# Mutations in a nanobody designed against a Synergistaceae HAD family hydrolase

The starting design was a 116-residue nanobody (VHH), modelled against a HAD family hydrolase from Synergistaceae with framework residues and all three CDRs in contact. Structures and outcomes were computed rather than measured, each effect resting on how a predicted interface was rated. Numbering is sequential along each chain.

Target (possibly one domain of the protein): MIKLFAMDVDGTLTDGGIYMDGSGNELKRFDVQDGQGIALLLRSGVKVVFISGRYSAPTQQRGDNLKISRCINGTDDKLRDLRSLTAEWGITAAETAYAGDDTPDIECIKWSGVGFAVANAHPSVIACADYVTDRCGGRGAVRECADRIIRLNSGEDR

Starting nanobody: QVQLVESGGGLVRTGGSLRLSCAASGSTSGIDAMKWYRQAPGLQREWIATIYVTGKVFYASSVEGRFTGSRENEETVYLYLNNLEPEDTAVYYCEVRFAGSTDDYWGQGTQVTVSS

Modelled complex:
């Protein structure tokens, strides 16, 4: 049973676009279907976490709006922080799912019980994933991941 | 050390079927999932299916409905390839996953060739 879904933000929850105005303002686009998938997971008791290698105010705002369980916003070692968080919550690697799109995500994908690559991920990420989405990052890939986790946890015929 | 052996490949005609198998041996305690990939010449490896220790299976959309994955036991899985097309021609690889590890364990692959 999956108890935690952690995900990269730029390129996974977004399409990788970052809009900057040169005055310190930053905009990101998030997909509403992904938001619904996250909400369904949270309602089912699955913890949801953002893990981003760069600090971004829109990332924090999205996490706050969706009421996710934790936002790790600017880490230099995603696996270290993922392992630290799972230890804090008493969640095992086998109970963890992770979605990513680029090489900093590879170790989290391999370590987690369920590793997702989004459709437009770097080829090396696709090569190590347990499931490759049909939808692209920022375009419903995270919703697709959420639906798969819900199915894994349902255990209906068993 | 874990070792993986794929088998069951061969030459079949379009519309034919094959059963691939993957057997893990050695240090197999803690296997979380066994995965199937394929690689055609000049292309990147394509994920096909992931068979979890629970018996749950994920399929790539390209093969869903035609391919069926199953688990015989903790160390052995099958991939049933039905309604094969020439585009399914590839070397099929098995990989074993251990949750909480970042190590990769791959077999040598088994060739599937689909002729018209």

The nanobody's Lys35, Tyr37, Trp47 and Thr50 hydrogen-bonded to the target backbone from Ala127 to Asp130, and its Lys35 and Arg97 formed salt bridges with target Asp130. CDR2 lay against target Val114, Tyr131, Arg148 and Leu152, while CDR3 covered the helix bearing Glu107, Lys110 and Trp111. Each step mutated the best nanobody so far, called the template, and was compared with it.

## Step 1: Lys35Gln and Tyr59Leu

Lys35 in CDR1 bonded to the target's Asp130 and the backbone of Cys128 and Ala129, while Tyr59 in CDR2 only grazed target Tyr131. Computed binding went down sharply, and no reliable pose emerged. Neutral glutamine cannot form a salt bridge, which may have mattered, although Tyr59Leu could also have been responsible.

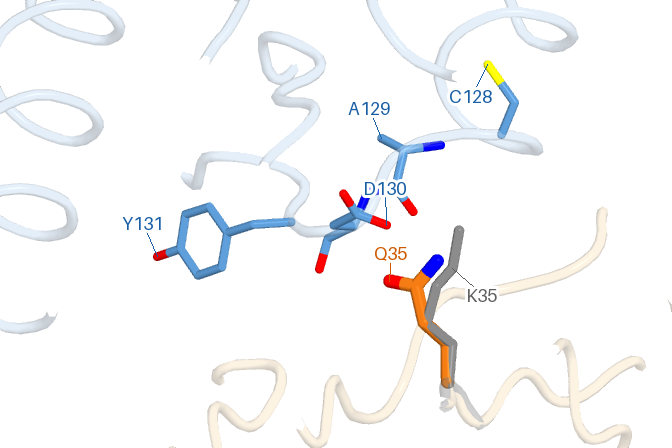
Lys35Gln overlaid on the template pose near target Cys128 to Tyr131, with the old side chain gray, the new one orange and target residues blue. In every panel, a dashed line is a polar contact in that particular model; only those that persist from model to model count as bonds in the text.

## Step 2: Tyr59Leu and Ser101Leu

Tyr59 lightly touched target Tyr131, as Ser101 in CDR3 did target Lys110 and Trp111. The variant was a much poorer predicted binder and could not be placed confidently. Such marginal contacts do not explain the loss, though Tyr59Leu was common to this step and the previous one.

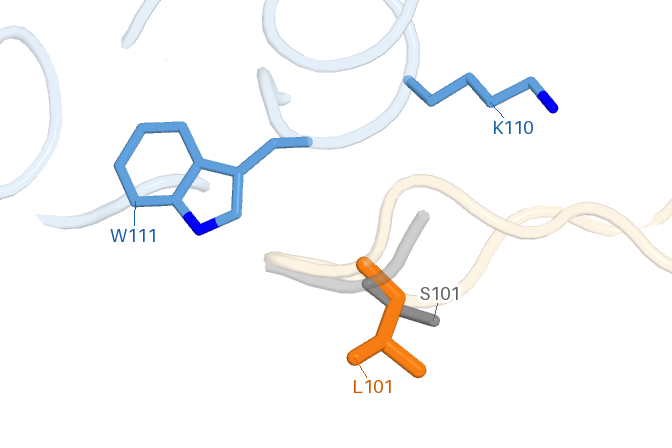
Ser101Leu overlaid on the template pose beside target Lys110 and Trp111.

## Step 3: Ser101Trp and Thr102Gln

Ser101 lay at the interface edge, and Thr102 rested on target Glu107, Lys110 and Trp111. The pair was expected to hurt greatly, leaving the pose uncertain. Glutamine may have fitted the helix less well than compact, branched threonine, but the bulky tryptophan was another possible cause.

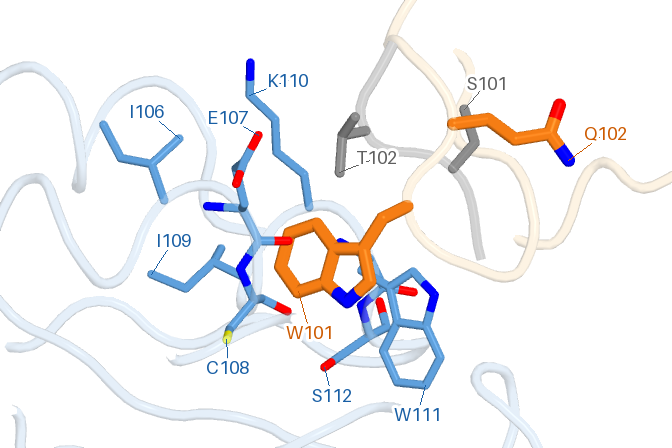
Ser101Trp and Thr102Gln overlaid on the template pose along target Ile106 to Ser112.

## Step 4: Ala99Tyr and Thr102Ile

In CDR3, Ala99 sat against target Ala93 and Ala94, and Thr102 against the helix. Computed binding went down. Ile102 kept threonine's partners, but Tyr99 reached only Ala94, and the nanobody's Gly100 lost its backbone hydrogen bond to target Trp111. The large ring probably displaced the loop.

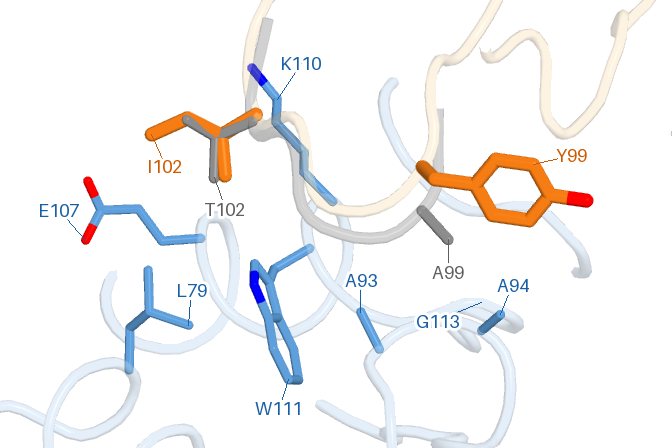
Ala99Tyr and Thr102Ile near target Ala93, Ala94, Glu107, Lys110 and Trp111.

## Step 5: Lys56Gly and Phe58Met

In CDR2, Lys56 bonded to the backbone of target Arg151 and touched Leu152 and Gly155, while Phe58 lay on target Tyr131, Arg148 and Leu152. Computed binding was essentially unchanged, so the template was retained. Gly56 made no stable contact, and Met58 kept Tyr131 and Leu152. New bonds from the nanobody's Tyr52 and Glu64 to target Asp130 and Arg148, respectively, may have offset the losses.

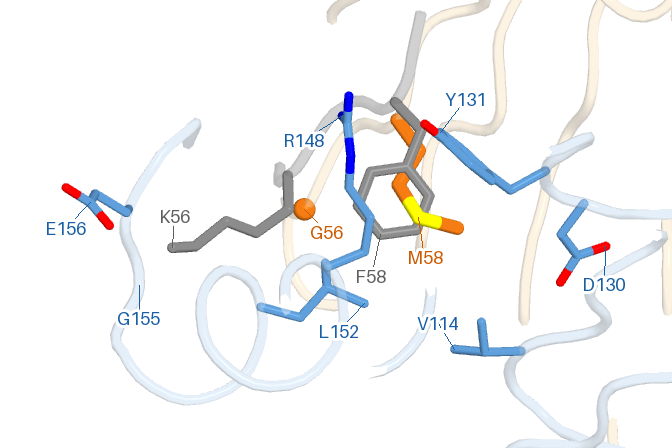
Lys56Gly and Phe58Met near target Tyr131, Arg148, Leu152 and Gly155.

## Step 6: Tyr52Leu and Phe58Ile

Tyr52 in CDR2 leaned on target Val114, and Phe58 on the patch around target Tyr131. The result was expected to be a far weaker binder, with no dependable pose. Shorter, branched side chains may have failed to span these hydrophobic surfaces.

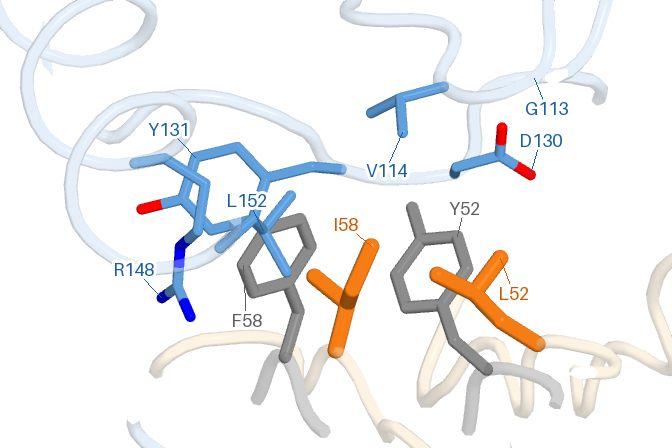
Tyr52Leu and Phe58Ile near target Val114, Tyr131, Arg148 and Leu152.

## Step 7: Arg97Val, Ala99Val, Gly100Asp and Thr102Gln

Arg97 paired with target Asp130 and bonded to the backbone of Ile109, Lys110 and Ser112. Ala99 touched target Ala93 and Ala94, Gly100 bonded to Trp111, and Thr102 lay on the helix. Computed binding fell steeply, and the pose was unresolved. Valine offers Asp130 no polar partner, but no single cause could be separated out.

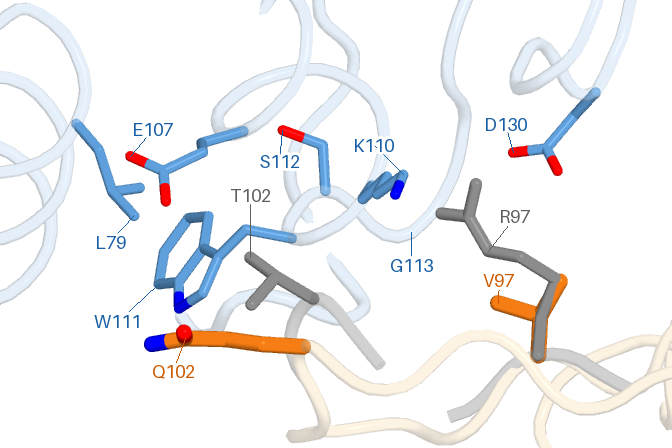
Arg97Val and Thr102Gln overlaid on the template pose near target Glu107, Lys110, Trp111 and Asp130.

## Step 8: Lys56Ala and Thr102Ile

Lys56 reached target Arg151, Leu152 and Gly155, and Thr102 contacted target Glu107, Lys110 and Trp111. This variant was a better predicted binder and became the template.

Ala56 only brushed target Leu152 and Asp157, while Ile102 kept the helix contacts. The nanobody's Tyr52 gained a hydrogen bond to target Asp130, and its Phe58 reached Val114. Isoleucine plausibly suited the tryptophan ring and the lysine's aliphatic stem, and removing Lys56 may have let CDR2 settle. Neither mutation was tested alone.

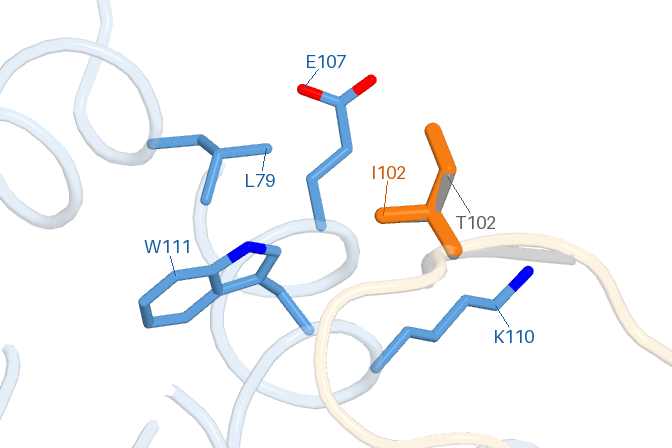
Thr102Ile beside target Leu79, Glu107, Lys110 and Trp111.

## Step 9: Ala56Leu and Ser101Thr

Both old residues were peripheral, Ala56 near target Leu152 and Asp157, and Ser101 near target Lys110 and Trp111. The variant was expected to be a weaker binder. Thr101 stayed peripheral. Leu56 pressed against Leu152, but the nanobody's Phe58 lost both Leu152 and Val114, suggesting that the new contact came at a neighbour's expense.

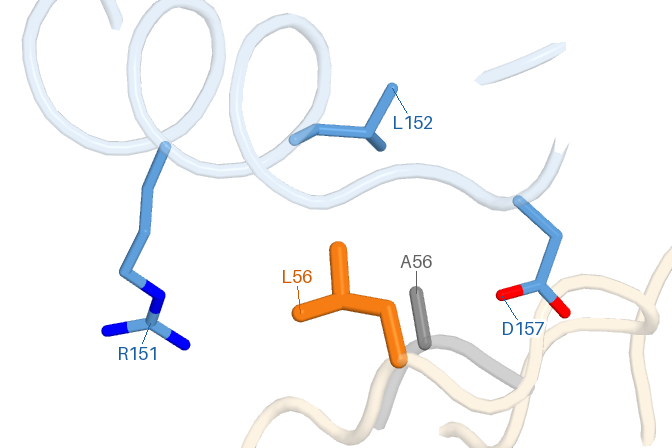
Ala56Leu near target Arg151, Leu152 and Asp157.

## Step 10: Tyr52Ile, Gly55Phe, Phe58Tyr and Gly100His

Tyr52 engaged target Gly113, Val114 and Asp130, and Gly55 skimmed Asp157. Phe58 covered target Val114, Tyr131, Arg148 and Leu152, and Gly100 bonded to Trp111. Together the mutations were expected to hurt severely, and no convincing pose was found. Glycine allows backbone angles that other residues disfavor, so loop strain was one possibility, as was losing the ring at 52.

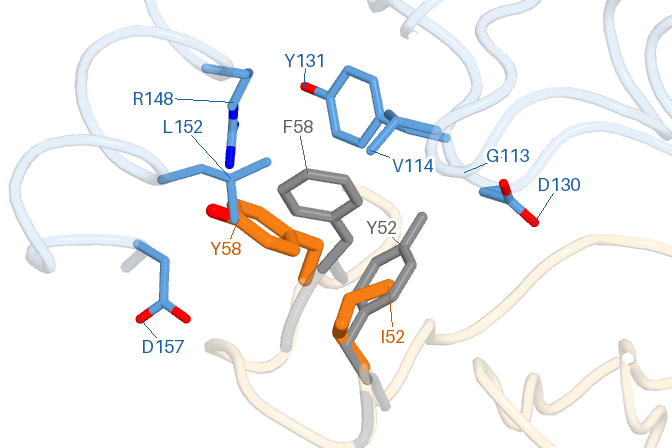
Tyr52Ile and Phe58Tyr overlaid on the template pose near target Val114, Asp130, Tyr131 and Leu152.

## Step 11: Val57Ile and Phe58Met

Val57 in CDR2 had no lasting target contact, whereas Phe58 covered the patch around target Tyr131. Computed binding went up, and both mutations were carried forward.

Ile57 formed a backbone-to-backbone hydrogen bond with target Asp157, and Met58 rested on Asp130 and Tyr131. The nanobody's Tyr52 lost contact with target Val114. Because the new bond used main-chain atoms, the gain may have reflected a shift of CDR2, perhaps eased by flexible methionine.

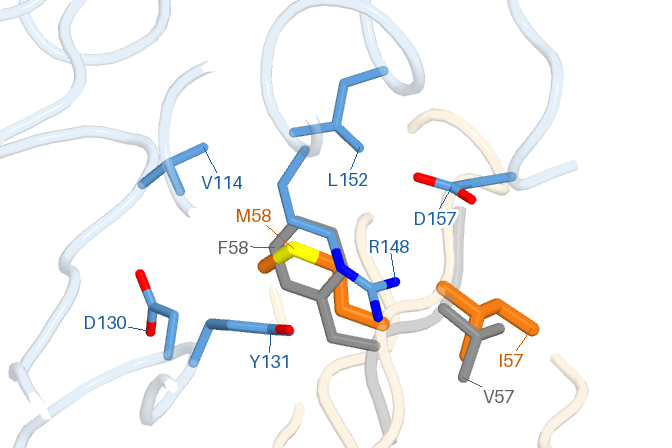
Val57Ile and Phe58Met near target Asp130, Tyr131, Leu152 and Asp157.

## Step 12: Asp32Gly, Met58Ile, Arg97Tyr and Gly100Ser

Asp32 in CDR1 grazed target Gly113, and Met58 lay on Asp130 and Tyr131. Arg97 bridged target Asp130 and the backbone of Lys110, Ser112 and Gly113, while Gly100 bonded to Trp111. The variant was a far poorer predicted binder without a trustworthy pose. The changes at 58, 97 and 100 all echoed earlier losses, leaving the cause open.

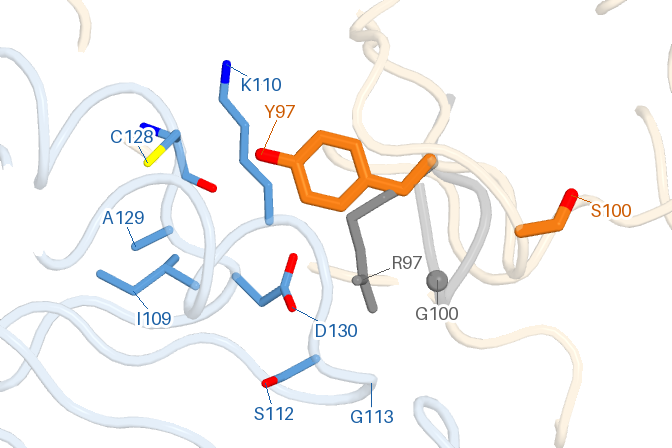
Arg97Tyr and Gly100Ser overlaid on the template pose near target Lys110, Ser112, Gly113 and Asp130.

## Step 13: Tyr52Pro and Gly100Asn

Tyr52 hydrogen-bonded to target Asp130 and the Gly113 backbone, and Gly100 to the Trp111 backbone. Computed binding dropped heavily, and placement became unreliable. Proline could have distorted CDR2, while asparagine could have disturbed a CDR3 turn that needed glycine.

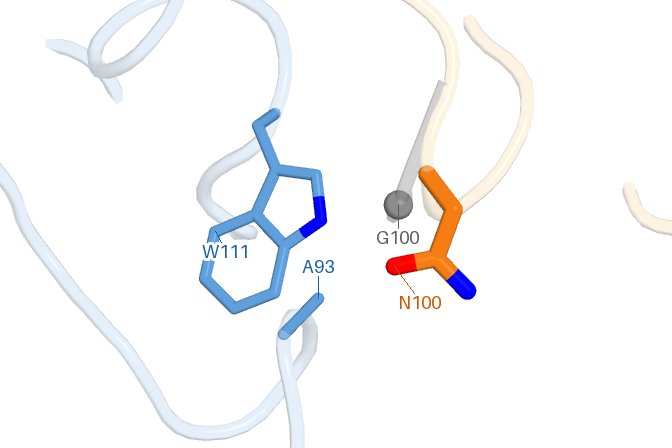
Gly100Asn overlaid on the template pose near target Ala93 and Trp111.

## Step 14: Asp32Asn, Met34Ile, Tyr52Phe and Arg97Asn

Asp32 lay just beside target Gly113, and Met34 in CDR1 made no steady contact. Tyr52 and Arg97 both bonded to target Asp130 and the Gly113 backbone, with Arg97 also reaching Lys110 and Ser112. The combination was expected to be a stronger binder and became the template.

Asn32 now hydrogen-bonded to the Gly113 backbone, Phe52 rested on Val114, and Asn97 hydrogen-bonded to Asp130. Ile34 stayed out of contact. Arginine's salt bridge was therefore dispensable here, perhaps because the nanobody's Lys35 still balanced the charge and the two amides took over polar duties. Credit belonged to the set as a whole.

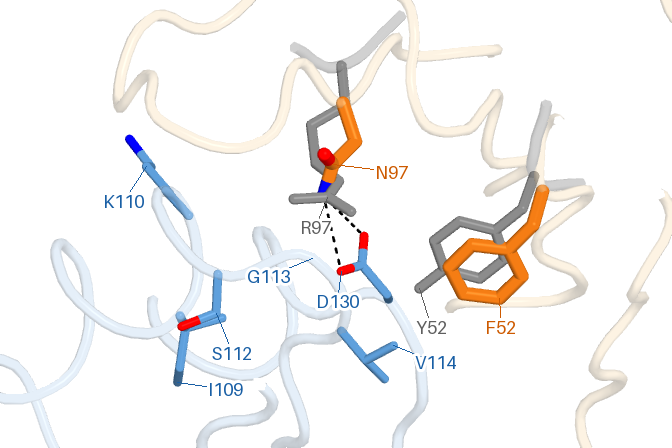
Tyr52Phe and Arg97Asn near target Gly113, Val114 and Asp130.

## Step 15: Asn97Phe and Ser101Glu

Asn97 bonded to target Asp130, and Ser101 skirted target Lys110 and Trp111. Computed binding went down markedly. Glu101 remained marginal, while Phe97 lay against target Lys110, Ser112 and Gly113 with no bond to Asp130. The nanobody's Lys35 lost its bond to target Ala129, and its Tyr37 no longer packed against Ala127. The ring probably crowded this polar centre.

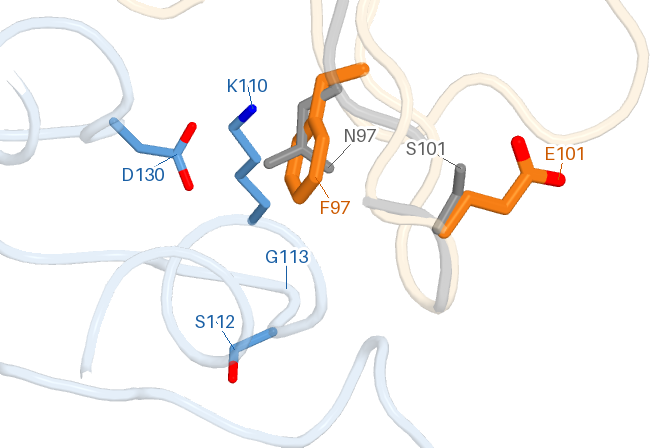
Asn97Phe and Ser101Glu near target Lys110, Ser112, Gly113 and Asp130.

## Step 16: Ala99Thr and Ser101Arg

Ala99 touched target Ala93 and Ala94, and Ser101 bordered target Lys110 and Trp111. The pair left computed binding about level and was not adopted. Thr99 kept only Ala94, perhaps offset by new contacts from the nanobody's Tyr37 to the target Ile126 backbone and from its Phe52 to Asp130. Arg101 hardly touched the target, so bulk at 101 seemed insufficient to explain the earlier losses.

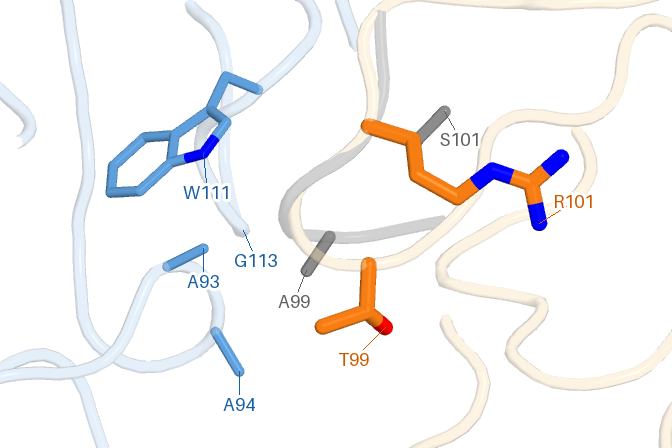
Ala99Thr and Ser101Arg near target Ala93, Ala94 and Trp111.

## The final design

The best design was the step 14 template, a far better predicted binder than the start, with a confidently modelled interface. It carried Asp32Asn, Met34Ile, Tyr52Phe, Lys56Ala, Val57Ile, Phe58Met, Arg97Asn and Thr102Ile.

Final nanobody: QVQLVESGGGLVRTGGSLRLSCAASGSTSGINAIKWYRQAPGLQREWIATIFVTGAIMYASSVEGRFTGSRENEETVYLYLNNLEPEDTAVYYCEVNFAGSIDDYWGQGTQVTVSS

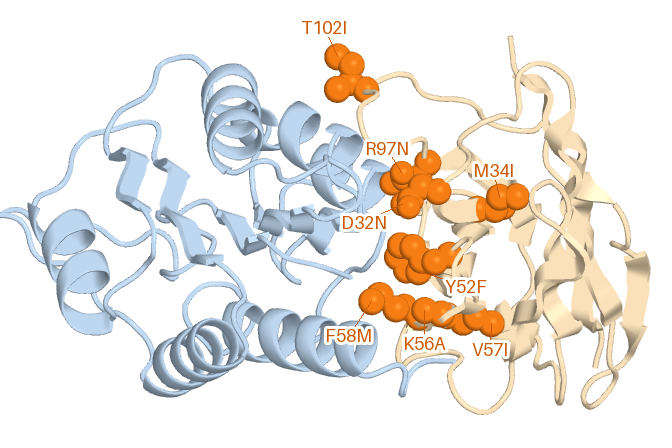
The final complex, with the target pale blue, the nanobody pale orange and side chains differing from the start as orange spheres.

## What the target wants from a binder

The predictions favored a polar centre around target Ala127 to Asp130, held by the nanobody's Lys35, Tyr37, Trp47 and Thr50, of which only Lys35 was varied. Nanobody position 97 suited a hydrogen-bond donor for Asp130, either asparagine or arginine, and Asn32 served the target's Gly113 backbone.

On the flanks, they favored an aromatic ring at nanobody position 52 near target Val114, methionine or phenylalanine at 58 against Tyr131, and a small residue at 56, with Ile57 bonding through its backbone to Asp157. Along the target helix, the preferred CDR3 had a small residue at 99, glycine at 100, isoleucine at 102 and the original Asp104 paired with Lys110.

The predictions argued against valine or aromatics at nanobody position 97, any replacement of Gly100, non-aromatic residues at 52, isoleucine at 58, glutamine at 35 or 102, tyrosine at 99 and leucine at 56 or 59. Because mutations always came in groups, these were inferred preferences rather than isolated effects.